# Mutating a nanobody against a MIP18 family-like protein

The target is a MIP18 family-like domain-containing protein from Actinomycetes: MTEEDQNAGTPERAAADGAQAPPQTEQDIKDAADVEEYLRDVIDPELGINVVDLGLVYDIFIDRSDGVKTAVINMTLTSPACPLTDMLEDQASVAVVNNGAADEVEINWVWIPPWGPHMITEEGREQLRALGFAV

The starting binder is a nanobody (VHH): QVQLVESGGGLVQPGGSLRLSCAASRSLSDFDVVGWYRQAPGKERESVASHSVGVEPLYADSVKGRFTISRDNAKNTVYLQMNSLKPEDTAVYYCTTLDLRVLRLSWGQGTQVTVSS

This is the structural model for those sequences.
Amino acid sequence: MTEEDQNAGTPERAAADGAQAPPQTEQDIKDAADVEEYLRDVIDPELGINVVDLGLVYDIFIDRSDGVKTAVINMTLTSPACPLTDMLEDQASVAVVNNGAADEVEINWVWIPPWGPHMITEEGREQLRALGFAV
Amino acid sequence: QVQLVESGGGLVQPGGSLRLSCAASRSLSDFDVVGWYRQAPGKERESVASHSVGVEPLYADSVKGRFTISRDNAKNTVYLQMNSLKPEDTAVYYCTTLDLRVLRLSWGQGTQVTVSS
């Protein structure tokens, strides 16, 4: 996915204003990958395309404080004024918790870096073309 | 937000032609994609044609070779030229725009096209 070498850091995809990961174990990294896959069930209602393929998920990590496995997700919208946060939080919680990837979900809405269309993945562009948009 | 107003629909015999127009309330250069959808009674909406600057137009297989999308930026108007019309082209036709910078899809109110034998 990302061009960046993941050992040394990361991160222009990482939210500058988001929650910061505690040290992640090998299992936490695997669990975060499962969370990302389940977030493909979380759908932008305007386009019908999932939030991962629209590039709206900036990073995901696992926090195991207090014996509770929490998936912490830094994600964004096209504008802080967008009214969709509650709906997307509900979809994300269902997608992640009901599939057993975590006990809880924490979504942090982040704005730095600002989202732009270049963040749409090639899979997202394929979905736009399948809907008939010449992109 | 953009307002989109379609015109040019009507009743036509099979084999005939119509040209649909869509007037936009903003410059068409504000949108990454402009296009046309249609919805026949009892069916889901389907894409018919779309166009972006620098990208070849995209057409539904059922209309390729018969329909042509075009635009006139000076008039902020999108067109759909429909030739060799068939009864199965009967539908309400909607103009659409997509602005990727805000992930917004906009729709007109639709214009009825009826092709009857």

Every structure and every effect on binding described here is predicted by computation, not measured. Residues are numbered sequentially along each chain, not by an antibody scheme.

## The site

In the starting model, the nanobody holds the target's C-terminal stretch through hydrogen bonds to its backbone: Tyr37 bonds to target Leu131, Ser50 to Gly132 and Ala134, and Ser52 to Ala134. Binder Val33, Tyr37, Leu98 and Leu105 surround target Phe133. From CDR3, the third binding loop, Leu100 and Arg101 meet target Pro117, Leu103 rests on a largely hydrophobic patch, and Leu105 also reaches target Glu46.

Each mutant is built on and compared with the best design so far, called the reference. The starting nanobody is the first reference.

## Serine 52 to proline

Changing serine 52 to proline in CDR2 gives a mutant far inferior by the score. The serine hydrogen-bonds to the backbone of target Ala134, whereas proline has no hydroxyl and restricts the loop's shape. Either difference could matter, but the mutant has no reliable modelled pose to inspect.

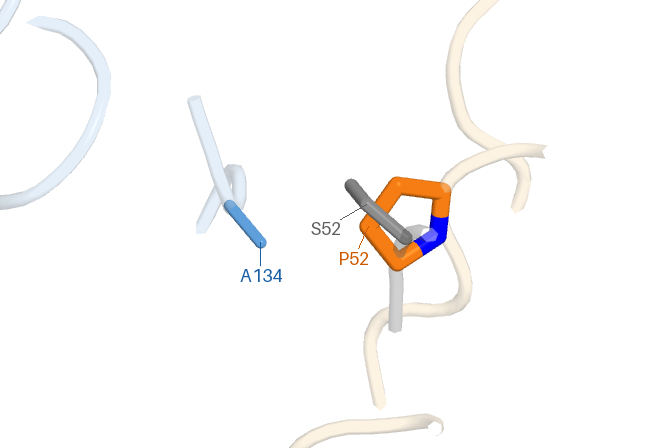
Serine 52 to proline, with the old side chain in gray, the new one in orange and target Ala134 in blue. Dashes in these pictures mark polar contacts in a single prediction; the discussion ignores those that don't recur across predictions.

## Valine 33 to methionine and arginine 101 to threonine

Valine 33 to methionine, paired with arginine 101 to threonine, is far inferior by the score. In the reference, Val33 of CDR1 touches target Phe133 and Arg101 lies against target Pro117. Methionine may be too long and threonine too short, but the mutant cannot be placed with confidence, and neither mutation can be singled out.

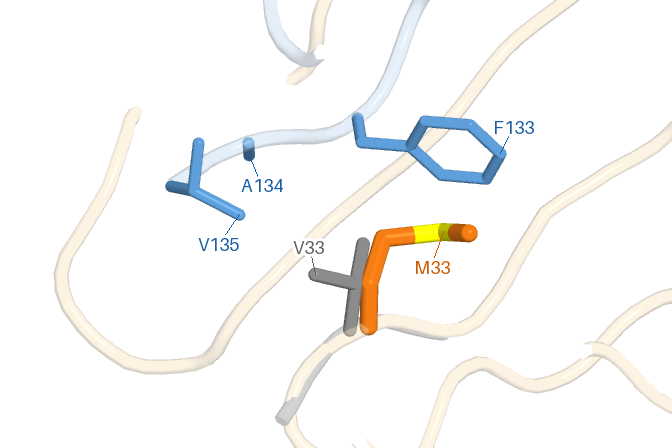
Valine 33 to methionine, near target Phe133, Ala134 and Val135.

## Leucine 105 to asparagine

By the score, leucine 105 to asparagine is greatly inferior. Leu105 contacts target Glu46 and Phe133, and its backbone hydrogen-bonds to Glu46. No dependable complex emerges for the mutant. Asparagine is similar in size but polar, which suggests that nonpolar contact beside the phenyl ring matters.

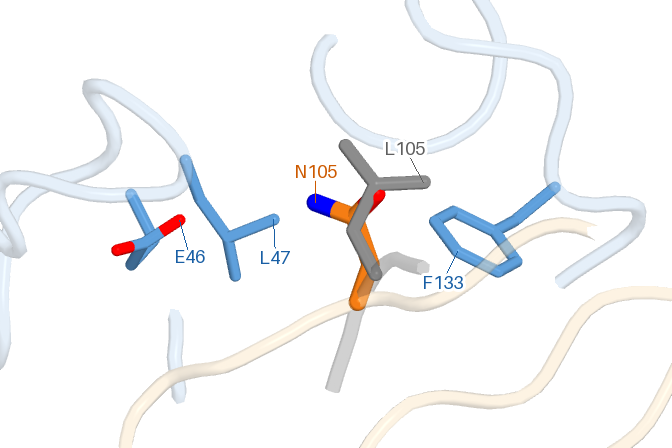
Leucine 105 to asparagine, beside target Glu46, Leu47 and Phe133.

## Serine 52 to isoleucine and leucine 105 to isoleucine

Combining serine 52 to isoleucine with leucine 105 to isoleucine proves far inferior by the score. The first removes the hydroxyl that bonds to target Ala134, and the second moves a side-chain branch beside target Glu46 and Phe133. The resulting pose is uncertain, and this mutant alone cannot apportion the loss.

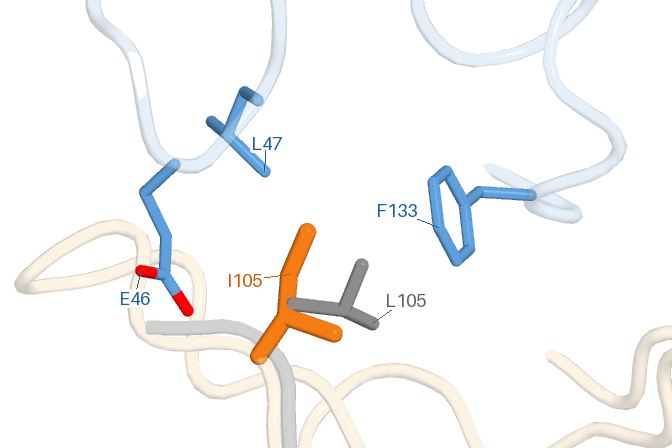
Leucine 105 to isoleucine, overlaid on the reference pose with target Glu46, Leu47 and Phe133.

## Leucine 103 to methionine and leucine 105 to histidine

The mutant carrying leucine 103 to methionine and leucine 105 to histidine is inferior by the score. Leu103 sits against target Leu47, Leu54, Thr78 and Trp115; methionine gives up Trp115 and adds the acidic Asp44 and Glu46. His105 keeps target Phe133 but loses both packing and the backbone hydrogen bond with Glu46.

Elsewhere, binder Asp32 and Val55 gain contact with target Pro117 and Val135, respectively, and binder Ser47 bonds to the backbone of Gly132. Binder Tyr37 parts from Phe133, and Arg101 from Pro117. The new contacts apparently do not repay the lost ones.

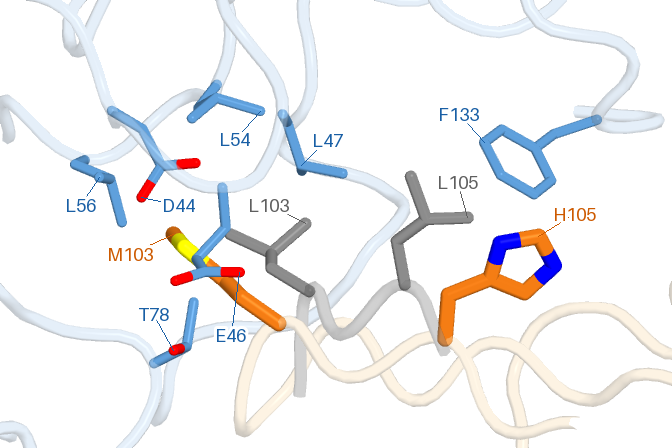
Leucine 103 to methionine and leucine 105 to histidine, among target residues including Asp44, Glu46, Leu47, Leu54 and Phe133.

## Arginine 104 to lysine and leucine 105 to tyrosine

Arginine 104 to lysine with leucine 105 to tyrosine comes out far inferior by the score. Arg104 only grazes target Glu46, and lysine preserves its charge. Fitting a bulky tyrosine between target Glu46 and Phe133 seems the likelier problem, though there is no trustworthy pose to confirm it.

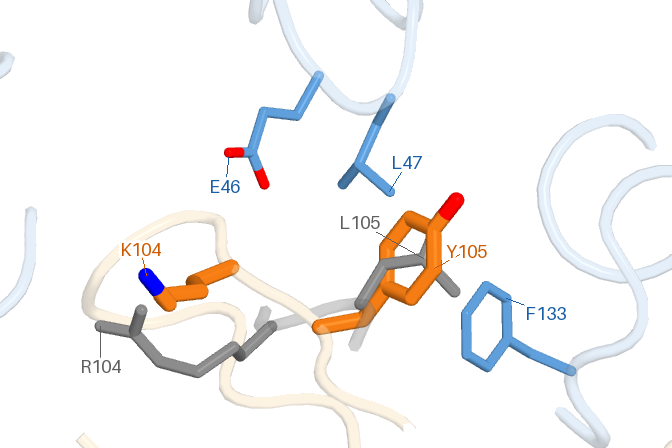
Arginine 104 to lysine and leucine 105 to tyrosine, near target Glu46, Leu47 and Phe133.

## Serine 50 to methionine and leucine 103 to isoleucine

The score rates serine 50 to methionine plus leucine 103 to isoleucine as far inferior. Methionine cannot reproduce the serine's hydrogen bonds to target Gly132 and Ala134, while isoleucine presents a different shape to the patch around target Leu54. Either could explain why the model finds no convincing placement.

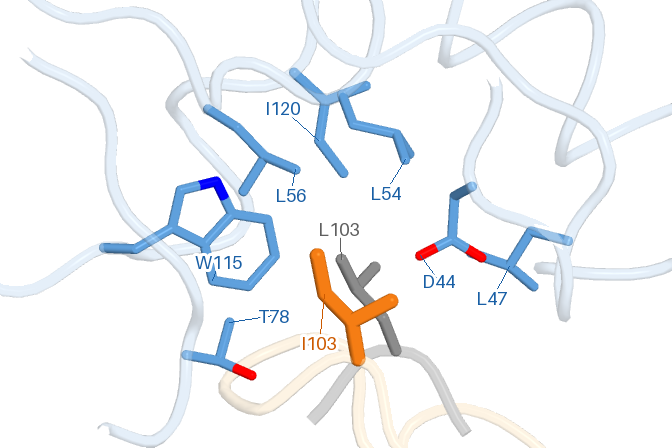
Leucine 103 to isoleucine, with target residues including Leu47, Leu54, Thr78 and Trp115.

## Valine 102 to arginine and arginine 104 to histidine

Valine 102 to arginine, paired with arginine 104 to histidine, is superior by the score. The old residues merely brush target Thr78 and Glu46, respectively. Now Arg102 hydrogen-bonds to Thr78 through its own backbone, and His104 both leans on Glu46 and hydrogen-bonds to it.

The gain plausibly comes from engaging marginal positions while sparing the neighbouring leucines, although each mutation's share is unknown. Both are carried forward in the new reference.

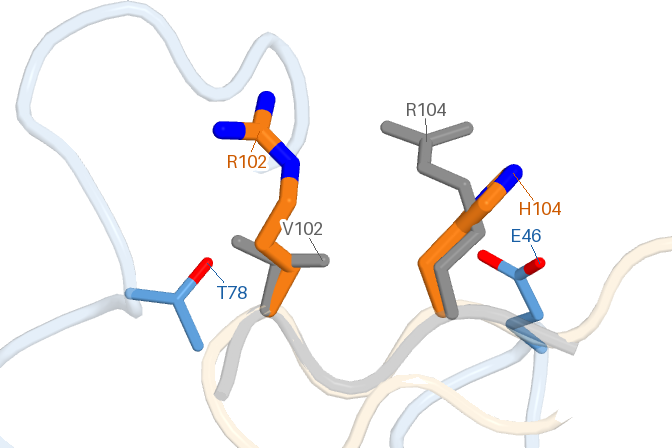
Valine 102 to arginine and arginine 104 to histidine, with target Glu46 and Thr78.

## Leucine 100 to serine and arginine 101 to serine

Mutating leucine 100 to serine and arginine 101 to serine leaves the design far inferior by the score. Both original side chains lie against target Pro117. Short, polar serines probably cannot cover that nonpolar ring, and the mutant's position on the target is unresolved.

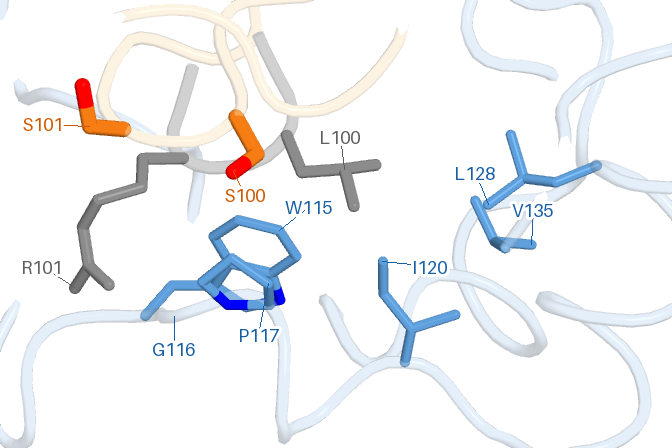
Leucine 100 to serine and arginine 101 to serine, overlaid on the reference pose near target Trp115, Pro117, Ile120 and Val135.

## Proline 57 to threonine and leucine 105 to isoleucine

Together, proline 57 to threonine and leucine 105 to isoleucine are superior by the score. Ile105 retains the backbone hydrogen bond to target Glu46 and the contact with Phe133, but its packing shifts from Glu46 to Leu47, a more natural partner for a hydrocarbon. Binder Ser47 gains a bond to the backbone of target Gly132, and Ser50 settles against Phe133 and Ala134.

Position 57 in CDR2 makes no lasting target contact before or after, though it could act through loop shape, so neither mutation earns sole credit. Both enter the reference. In hindsight, the earlier double isoleucine mutant more likely suffered at position 52.

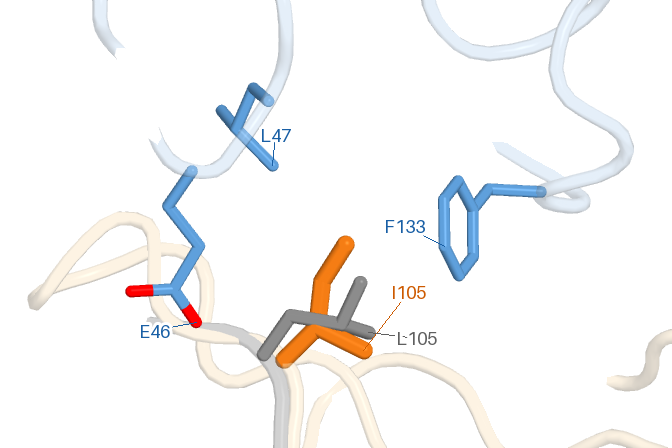
Leucine 105 to isoleucine, beside target Glu46, Leu47 and Phe133.

## Leucine 100 to asparagine and isoleucine 105 to leucine

Leucine 100 to asparagine with isoleucine 105 to leucine is inferior by the score, and by a wide margin. The first puts a polar amide where leucine meets target Pro117; the second replaces the isoleucine touching target Leu47 and Phe133. No reliable pose results. Since earlier references accommodate Leu105, suspicion falls mainly on Asn100.

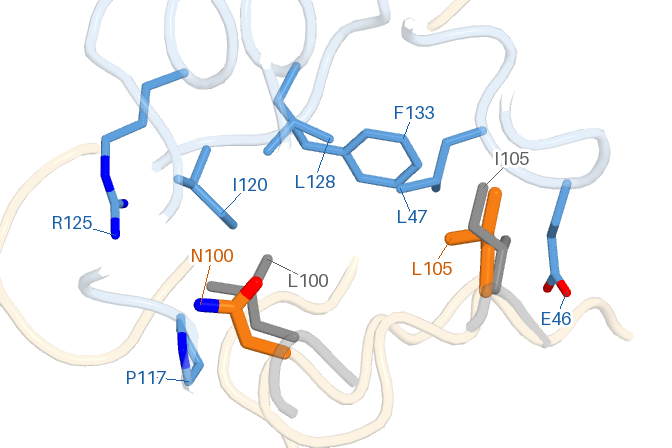
Leucine 100 to asparagine and isoleucine 105 to leucine, overlaid on the reference pose near target Glu46, Leu47, Pro117 and Phe133.

## Leucine 103 to tyrosine

By the score, leucine 103 to tyrosine is far inferior. The tyrosine still touches target Leu47 and Leu54, but trades Thr78 and Trp115 for Asp44 and Leu56. This single mutation suggests that the patch suits leucine's compact shape better than a long ring with a polar tip.

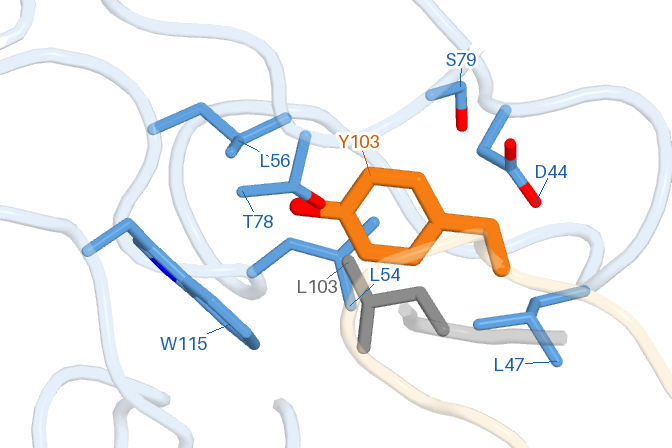
Leucine 103 to tyrosine, among target residues including Asp44, Leu47, Leu54, Leu56, Thr78 and Trp115.

## Leucine 100 to phenylalanine

Changing leucine 100 to phenylalanine yields a mutant far inferior by the score. Where leucine touches target Pro117, the ring also reaches Trp115, Ile120, Leu128 and Val135. Binder Arg101 gains a backbone hydrogen bond to target Thr78 but leaves Pro117, and binder Leu103 loses Trp115. The larger residue may be displacing its CDR3 neighbours, so judge a mutation by the whole loop as well as by its own contacts.

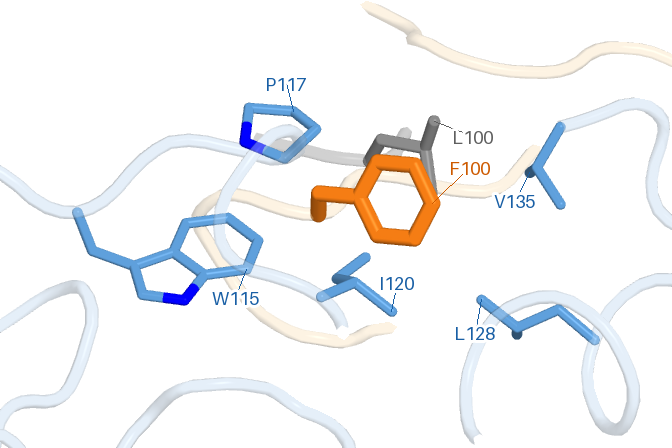
Leucine 100 to phenylalanine, with target Trp115, Pro117, Ile120, Leu128 and Val135.

## Serine 52 to phenylalanine and leucine 100 to phenylalanine

Serine 52 to phenylalanine plus leucine 100 to phenylalanine is greatly inferior by the score. In the reference, Ser52 bonds to and rests against target Ala134, while Leu100 meets target Pro117. The mutant lacks a credible pose. Phe100 is already unfavorable alone, and a ring in place of the small serine may add to the trouble.

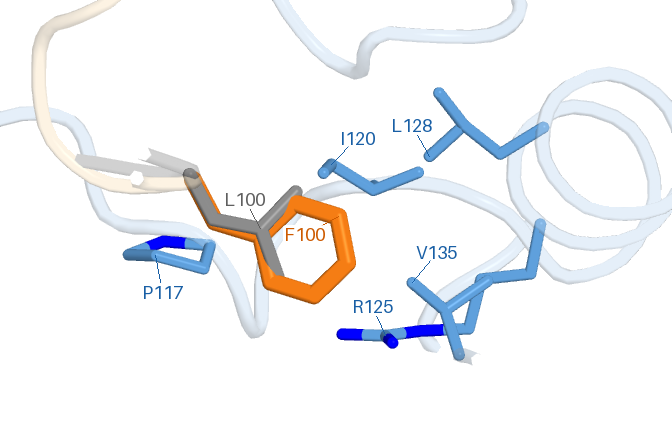
Leucine 100 to phenylalanine, overlaid on the reference pose with target Pro117, Ile120, Arg125, Leu128 and Val135.

## Valine 53 to proline

The score finds valine 53 to proline superior. Neither residue at this CDR2 position keeps in contact with the target, so direct contacts do not explain the result. Elsewhere, binder Phe31, Val33 and Leu58 gain contact with target Pro117, Ala134 and Arg129, respectively, while binder Ser47 loses its bond to Gly132. Proline may steady a useful loop shape. This mutant becomes the reference.

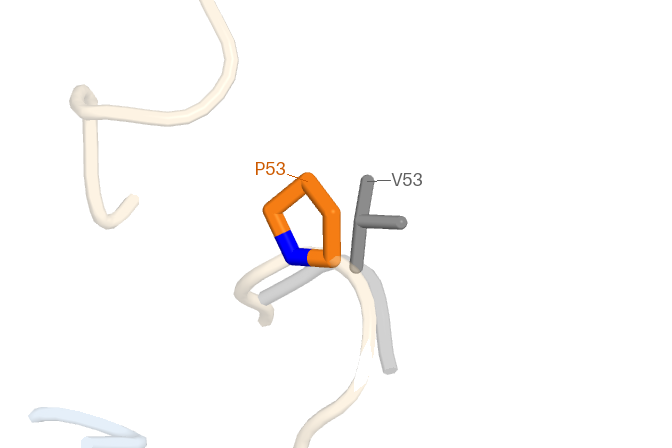
Valine 53 to proline, with no target residue near enough to be drawn.

## Valine 33 to leucine

Valine 33 to leucine proves far inferior by the score. Val33 fits against target Phe133 and Ala134, and with leucine the complex can no longer be modelled confidently. Taken with the earlier methionine mutant, this suggests little room for a longer side chain, even a hydrophobic one.

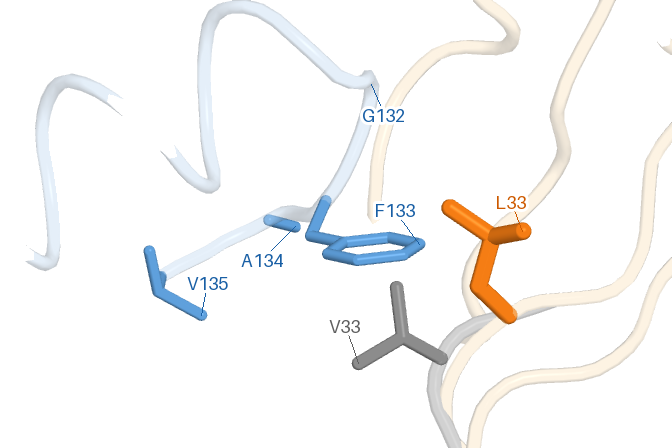
Valine 33 to leucine, beside target Gly132, Phe133, Ala134 and Val135.

## The resulting nanobody

The best design overall is: QVQLVESGGGLVQPGGSLRLSCAASRSLSDFDVVGWYRQAPGKERESVASHSPGVETLYADSVKGRFTISRDNAKNTVYLQMNSLKPEDTAVYYCTTLDLRRLHISWGQGTQVTVSS

It carries valine 53 to proline, proline 57 to threonine, valine 102 to arginine, arginine 104 to histidine and leucine 105 to isoleucine. It is far superior to the starting nanobody by the score, and its interface is predicted with confidence.

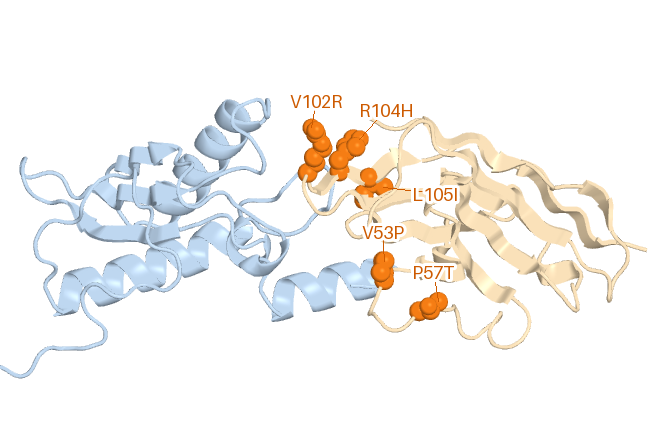
The final complex, with the target in pale blue, the binder in pale orange and side chains that differ from the start as orange spheres.

## What this target wants from a binder

The predictions favor a close fit around the target's C-terminal stretch. Binder Val33, Leu98 and Ile105 supply aliphatic surface for target Phe133, while Tyr37 and Ser50 hydrogen-bond to the nearby target backbone. Small serines appear to suit positions 50 and 52. In the final model Ser52 touches target Ala134 without its earlier hydrogen bond, so size may matter as much as the hydroxyl.

In CDR3, they favor leucine at 100 and the long Arg101 against target Pro117, and leucine at 103 on target Leu47, Leu54, Thr78 and Trp115. Binder Arg102 and His104, favored as a pair, add hydrogen bonds to target Thr78 and Glu46. Away from direct contact, Pro53 is favored, and so is Thr57 in the company of Ile105.

The predictions argue against longer side chains at 33, replacing the serines at 50 and 52, polar residues at 100 or 105, and aromatic rings at 100, 103 or 105, although several of these lessons rest on paired mutations. Predicted binding is best when the hydrophobic contact residues keep their size and the positions around them are refined.